The target is the UPF0250 protein M301_2609 from Pseudomonadota: MADIEPHTAPPLIDFPTDFPIKVMGNTESQFPETVILLIQTIVPTFNPENIESRISSSGKYTSLTCTVRVESQVQLDDIYRLISAHPLVKFAL

The starting design is a 90-residue minibinder: MTLKELLKIFKKHKRDSERLAKKAKAGGGTPADKKELKRLKAFFERLYKIYIALAKKASTAEEIRLVKEIDDILEDIMEIFDSIGDEHFN

The site lies mostly on the target's strands, where nonpolar Phe19, Pro20, Met24, Phe91 and Leu93 are joined by Tyr61 and the positively charged Lys22, Arg54 and Lys90. The binder meets them with its second and third helices.

All structures and binding outcomes here are computed, not measured. Each design is compared with the parent sequence, meaning the best so far, and residues belong to the binder unless marked as the target's.

## Design 1

Say we replace two residues, Asp71 to Gly and Glu75 to Met. Is the prediction a gain, a loss or no real change in binding?

A loss. In the parent, both helix 3 acids form salt bridges with target Lys22, while Asp71 also pairs with target Arg54 and Glu75 hydrogen-bonds to target Ser63. The variant cannot be placed reliably. Lost charge pairing is a plausible cause, though the replacements' effects cannot be separated.

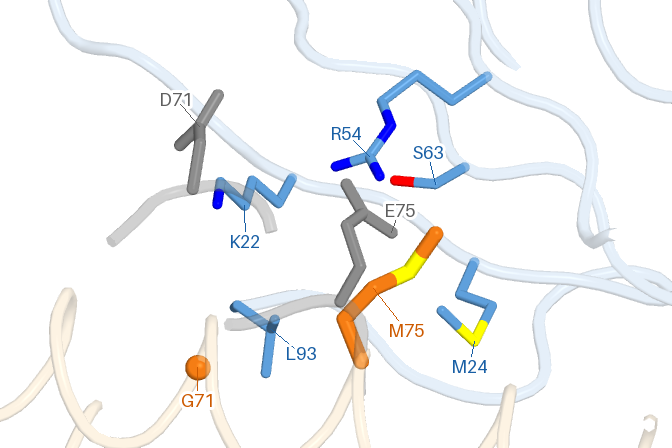
Asp71 to Gly and Glu75 to Met, with old side chains in gray, new ones in orange and target residues, including Lys22, Arg54 and Ser63, in blue. In every panel, a dashed line is a polar contact in that particular model; only those that persist from model to model count as bonds in the text.

## Design 2

Is the Phe44 to Asn variant predicted to bind more tightly than the parent sequence?

No, far less tightly. Phe44, on helix 2, rests against target Phe91 and Leu93. No dependable complex emerges with asparagine, whose polar amide probably suits this greasy patch poorly.

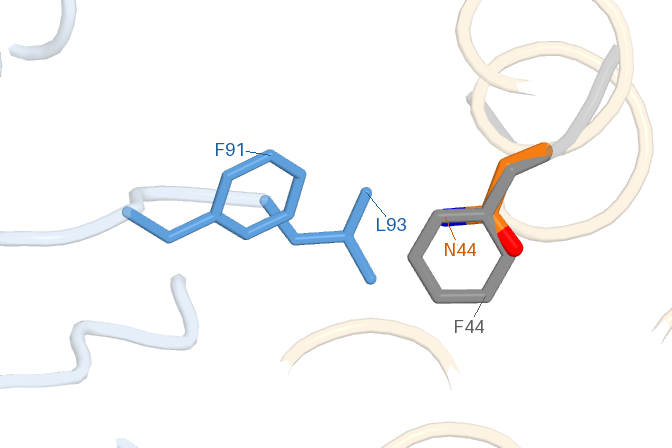
Phe44 to Asn, overlaid on the parent's pose, beside target Phe91 and Leu93.

## Design 3

What is the computed binding outcome of Glu45 to Leu with Met78 to Gly?

A large reduction. Glu45 only grazes target Leu93, whereas Met78 reaches from helix 3 to target Lys22, Met24 and Phe91. The variant's placement is uncertain. Glycine likely leaves a hollow and loosens the helix, although Leu45 may contribute to the loss.

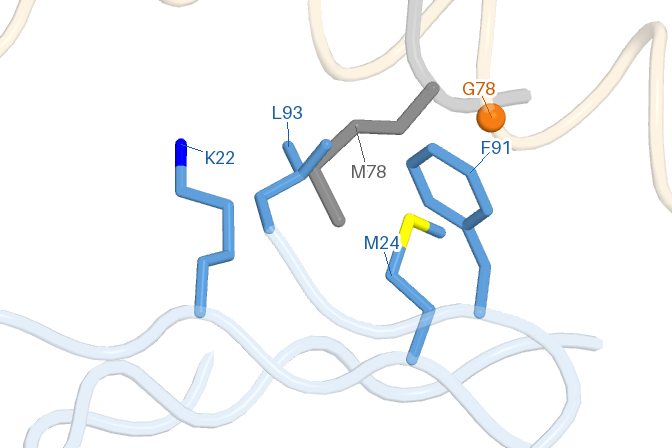
Met78 to Gly among target Lys22, Met24, Phe91 and Leu93.

## Design 4

Where do Asp72 to Pro and Glu75 to Arg leave predicted binding relative to the parent sequence?

Far behind it. The original acids pair with target Arg54 and Lys22, respectively. Without a trustworthy structure, two explanations remain plausible: proline disrupts helix 3, and arginine faces target residues of its own charge.

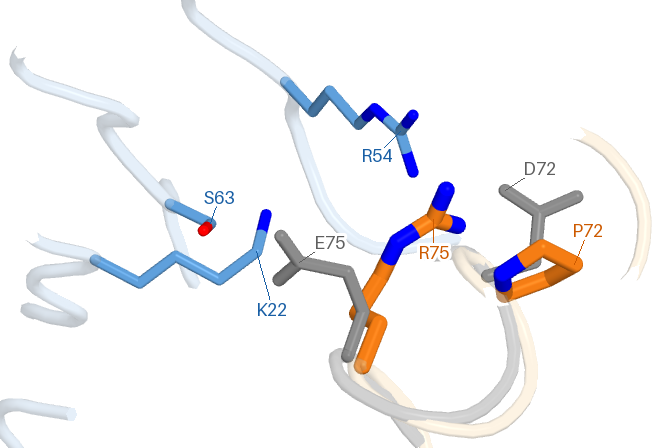
Asp72 to Pro and Glu75 to Arg, overlaid on the parent's pose, near target Lys22, Arg54 and Ser63.

## Design 5

Are Lys56 to Asn and Met78 to Asp expected to leave the target bound more firmly?

No, much less firmly. In the parent, Lys56 on helix 2 hydrogen-bonds to target Thr17, and Met78 occupies largely nonpolar surroundings. The variant has no convincing fit. Burying a charge at 78 is probably costly, but that replacement is not tested alone.

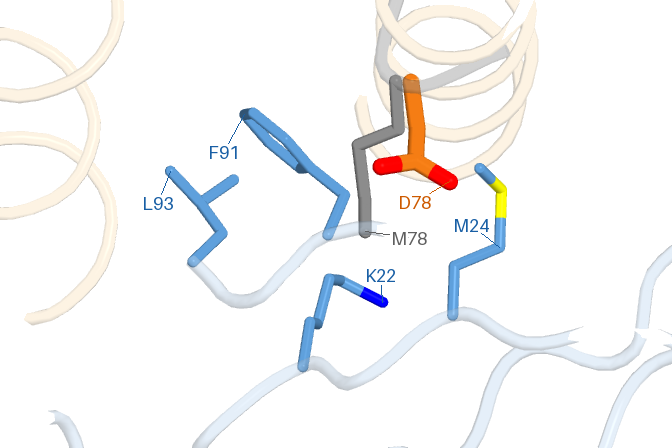
Met78 to Asp, overlaid on the parent's pose, among target Lys22, Met24, Phe91 and Leu93.

## Design 6

Say we change Glu79 to Leu. Does modelled binding show a gain, a loss or no real change?

A loss. Glu79, on helix 3, lies against target Ser56 and Tyr61. Leucine could in principle pack there too, and with the variant's position unresolved, the contacts do not explain the result.

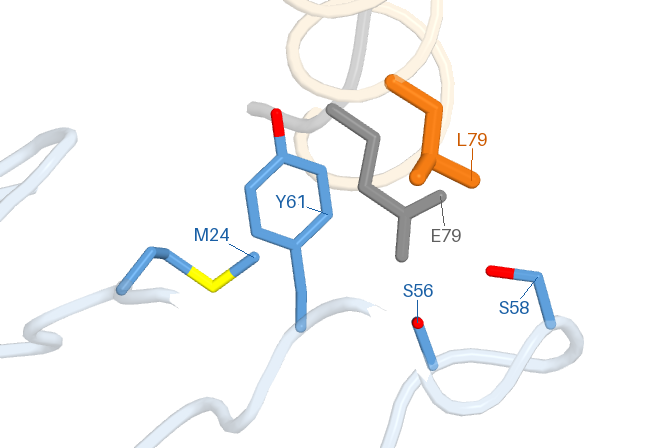
Glu79 to Leu near target Met24, Ser56 and Tyr61.

## Design 7

With Ile50 to Val and Asp71 to Gln, is the binder predicted to hold the target more tightly?

No, about as tightly. On helix 2, Val50 gives up isoleucine's contact with target Pro11. Gln71 trades the salt bridges for hydrogen bonds to the backbone of target Pro20 and Leu93, and leans on target Lys22 and Leu93. The binder sits differently, so new contacts may offset lost ones. The starting design remains the parent.

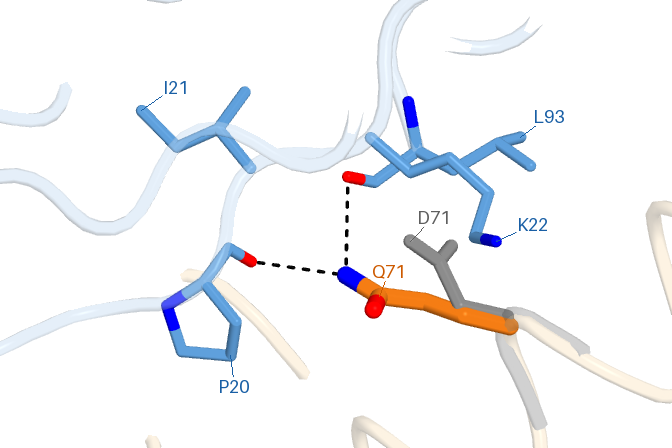
Asp71 to Gln, with the old binder overlaid on the new pose, near target Pro20, Lys22 and Leu93.

## Design 8

What is the predicted binding outcome of Ile52 to Val?

An improvement. Ile52, on helix 2, touches target Pro20, while valine meets both target Phe19 and Pro20. Glu75 also gains contact with target Arg54. The smaller branched side chain may let the helices settle closer. Val52 is carried forward.

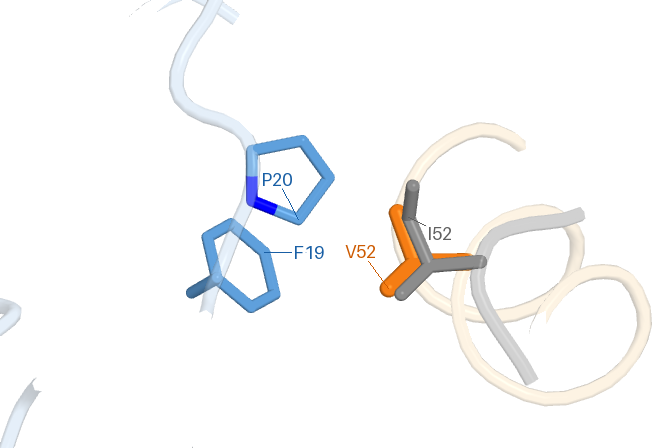
Ile52 to Val beside target Phe19 and Pro20.

## Design 9

Where does a design with Glu45 to Met and Phe81 to Leu stand in computed binding?

Far ahead of the parent sequence. On helix 2, Met45 keeps glutamate's contact with target Leu93 and extends to target Tyr80. On helix 3, Leu81 meets target Phe91 as phenylalanine does. Tyr48 adds packing against target Pro20 and Met78 against target Leu93, while Asp82 stops packing against target Tyr61.

A flexible nonpolar chain plausibly suits position 45 better than an acid, but the credit belongs to the pair. Both replacements are kept.

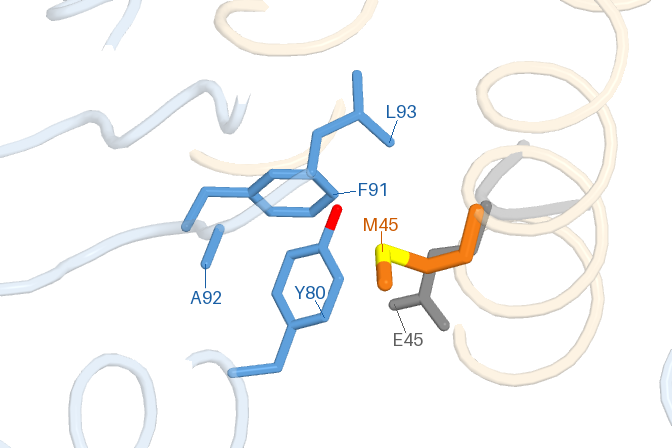
Glu45 to Met near target Tyr80, Phe91 and Leu93.

## Design 10

Do Phe44 to Thr and Glu79 to Leu leave the target bound more firmly in the prediction?

Yes, more firmly. Thr44 retains target Leu93 but loses target Phe91. Leu79 settles against target Met24 and Tyr61, which the parent's glutamate only brushes. Leu74 gains target Lys22 and Leu93, while Lys56 loses a hydrogen bond to the backbone of target Asp18.

Leu79 alone is unfavorable in design 6, so its effect may depend on Thr44 or the intervening replacements. Threonine, unlike asparagine, offers the nonpolar patch a methyl group, which may explain why it is tolerated. Both replacements join the parent sequence.

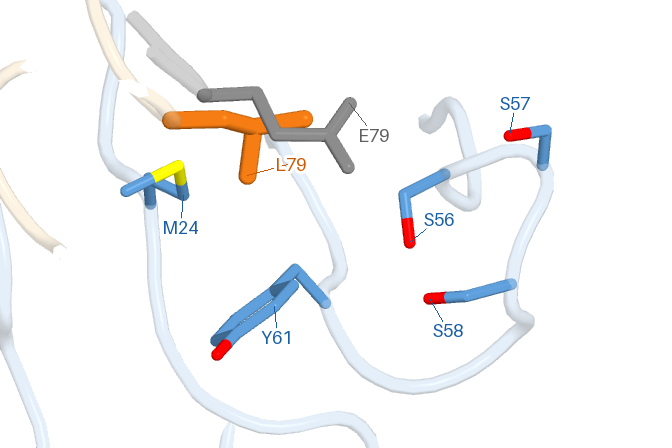
Glu79 to Leu beside target Met24, Ser56 and Tyr61.

## Design 11

Say we change Leu74 to Arg. Is a gain, a loss or no real change in binding predicted?

A large loss. Leu74, on helix 3, nestles against target Lys22 and Leu93. Arginine yields no reliable complex, probably because it brings bulk and positive charge into a snug spot beside that lysine.

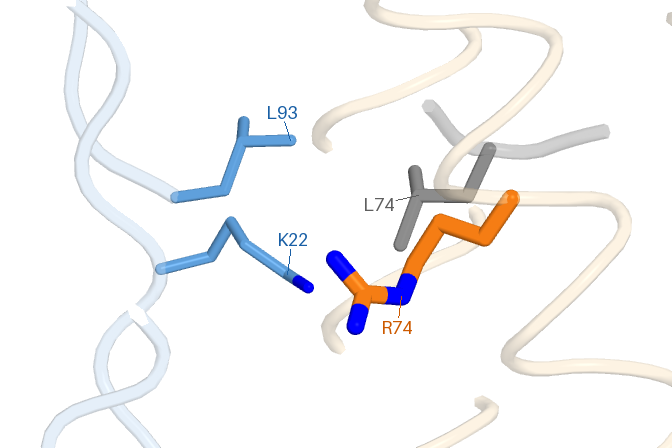
Leu74 to Arg beside target Lys22 and Leu93.

## Design 12

Is the Leu74 to Gly variant expected to bind more tightly than the parent sequence?

No, far less tightly. Glycine makes no lasting target contact. Tyr48 also loses packing with target Pro20, and Asp82 with target Met24, although Glu75 gains some with target Lys22. Together with the arginine result, this suggests that position 74 needs a nonpolar side chain to fill the space.

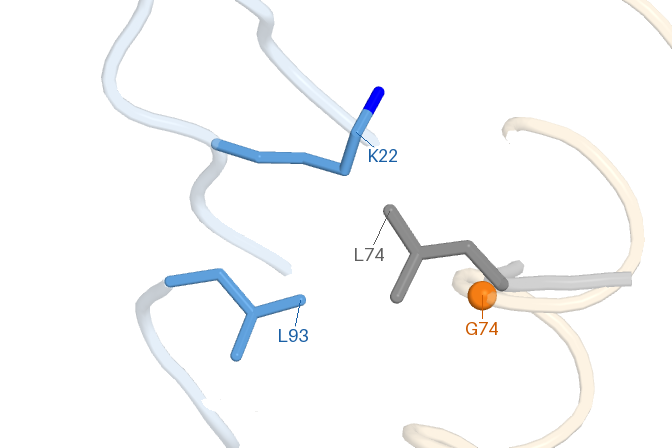
Leu74 to Gly beside target Lys22 and Leu93.

## Design 13

What happens to modelled binding with Lys12 to Ser and Tyr48 to Thr?

It falls sharply. Lys12, on helix 1, has no persistent target contact. Tyr48, on helix 2, spans target Phe19, Pro20, Lys22 and Leu93 and hydrogen-bonds to that proline's backbone. Threonine's short reach is the likelier cause, though the replacements come together and the variant's placement is unclear.

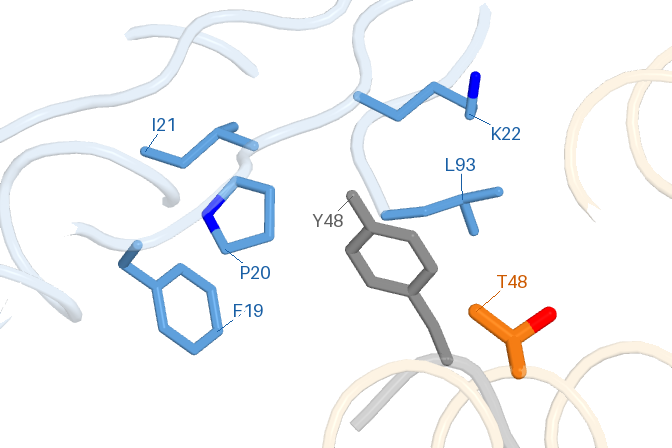
Tyr48 to Thr among target Phe19, Pro20, Lys22 and Leu93.

## Design 14

Where does the Asp82 to Val variant stand in predicted binding?

Ahead of the parent sequence. Asp82, late in helix 3, touches target Met24 and Lys90. Valine keeps both and adds target Tyr61 and Phe91, suggesting that these rings prefer a nonpolar neighbor.

Nearby, Asp86 gains a hydrogen bond to target Tyr61. Thr44 picks up packing with target Phe91 and Glu75 with target Lys22, while Leu79 loses target Met24 and Leu81 loses target Phe91. Val82 is carried forward.

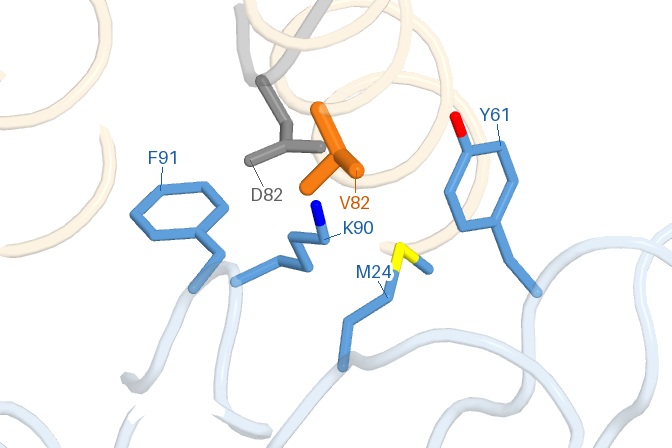
Asp82 to Val among target Met24, Tyr61, Lys90 and Phe91.

## Design 15

Are Met1 to Thr and Glu75 to Asp predicted to leave the target bound more firmly?

No, less firmly. Neither residue at position 1 engages the target steadily. Asp75 forms salt bridges with target Lys22 and Arg54, but lacks glutamate's packing against them and its hydrogen bond to target Ser63. Met45 also loses target Tyr80, while Arg46 and Ile50 gain target Pro6 and Ile4, respectively. Length probably matters at 75 as well as charge.

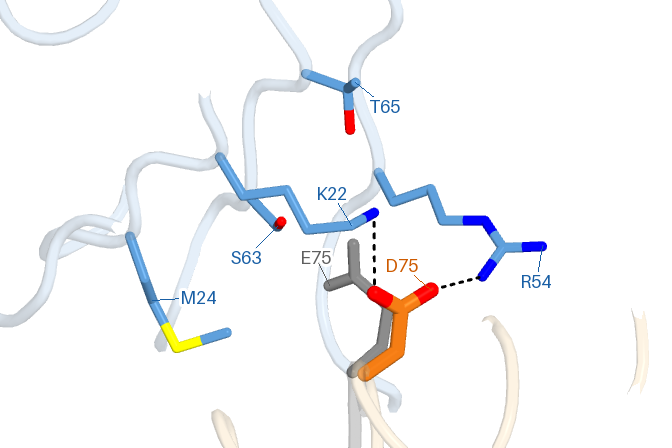
Glu75 to Asp near target Lys22, Arg54 and Ser63.

## Design 16

Say we change Lys41 to Arg and Lys49 to Asn. Is there a gain, a loss or no real change in computed binding?

No real change. On helix 2, Arg41 preserves contact with target Phe91 and adds a hydrogen bond to the backbone of target Lys90. Asn49 loses target Pro10 and only skims target Pro11 and Phe19, while Leu81 regains target Phe91. These shifts may cancel, and the parent sequence stays.

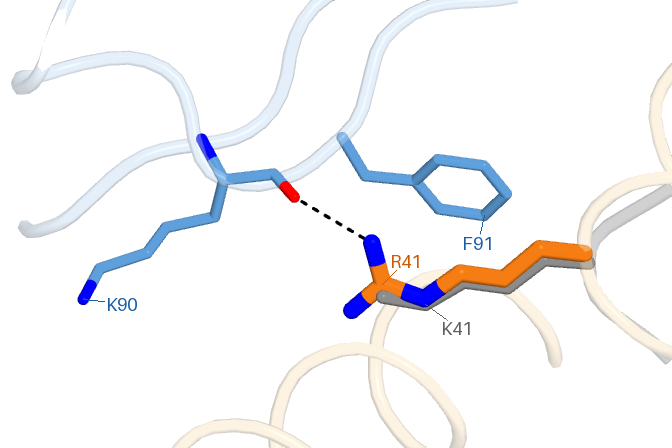
Lys41 to Arg beside target Lys90 and Phe91.

## What the target wants

The best design overall is: MTLKELLKIFKKHKRDSERLAKKAKAGGGTPADKKELKRLKAFTMRLYKIYVALAKKASTAEEIRLVKEIDDILEDIMLILVSIGDEHFN

It carries Phe44 to Thr, Glu45 to Met, Ile52 to Val, Glu79 to Leu, Phe81 to Leu and Asp82 to Val. Its interface is modelled with confidence, and its predicted binding is far better than the starting design's.

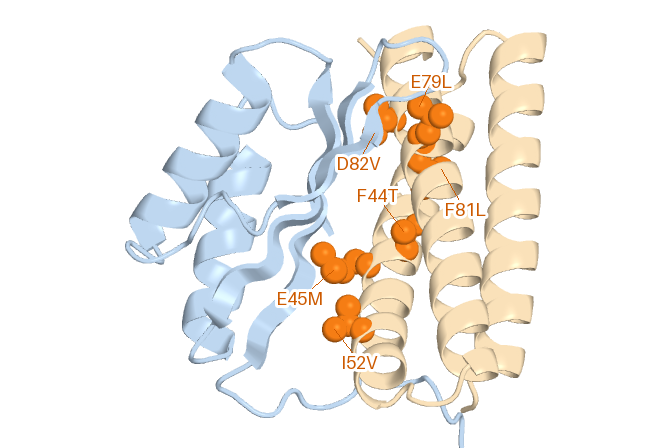
The final complex, with the target in pale blue, the binder in pale orange and side chains that differ from the start as orange spheres.

The predictions favor a core of aromatic Tyr48 and nonpolar Leu74 and Met78 over target Lys22 and Leu93. Around it, they favor compact valines at 52, against target Phe19 and Pro20, and at 82, against target Met24, Tyr61 and Phe91. Met45 with Leu81, and Thr44 with Leu79, are supported only as pairs. Acids at 71, 72 and 75 complement target Lys22 and Arg54, with glutamate apparently preferred at 75, although glutamine at 71 is tolerated alongside Val50 in a different pose.

The predictions disfavor asparagine at 44 and either glycine or arginine at 74. Paired replacements also argue against shortening Tyr48, emptying or charging position 78, putting proline in helix 3 and facing the target's basic residues with more positive charge.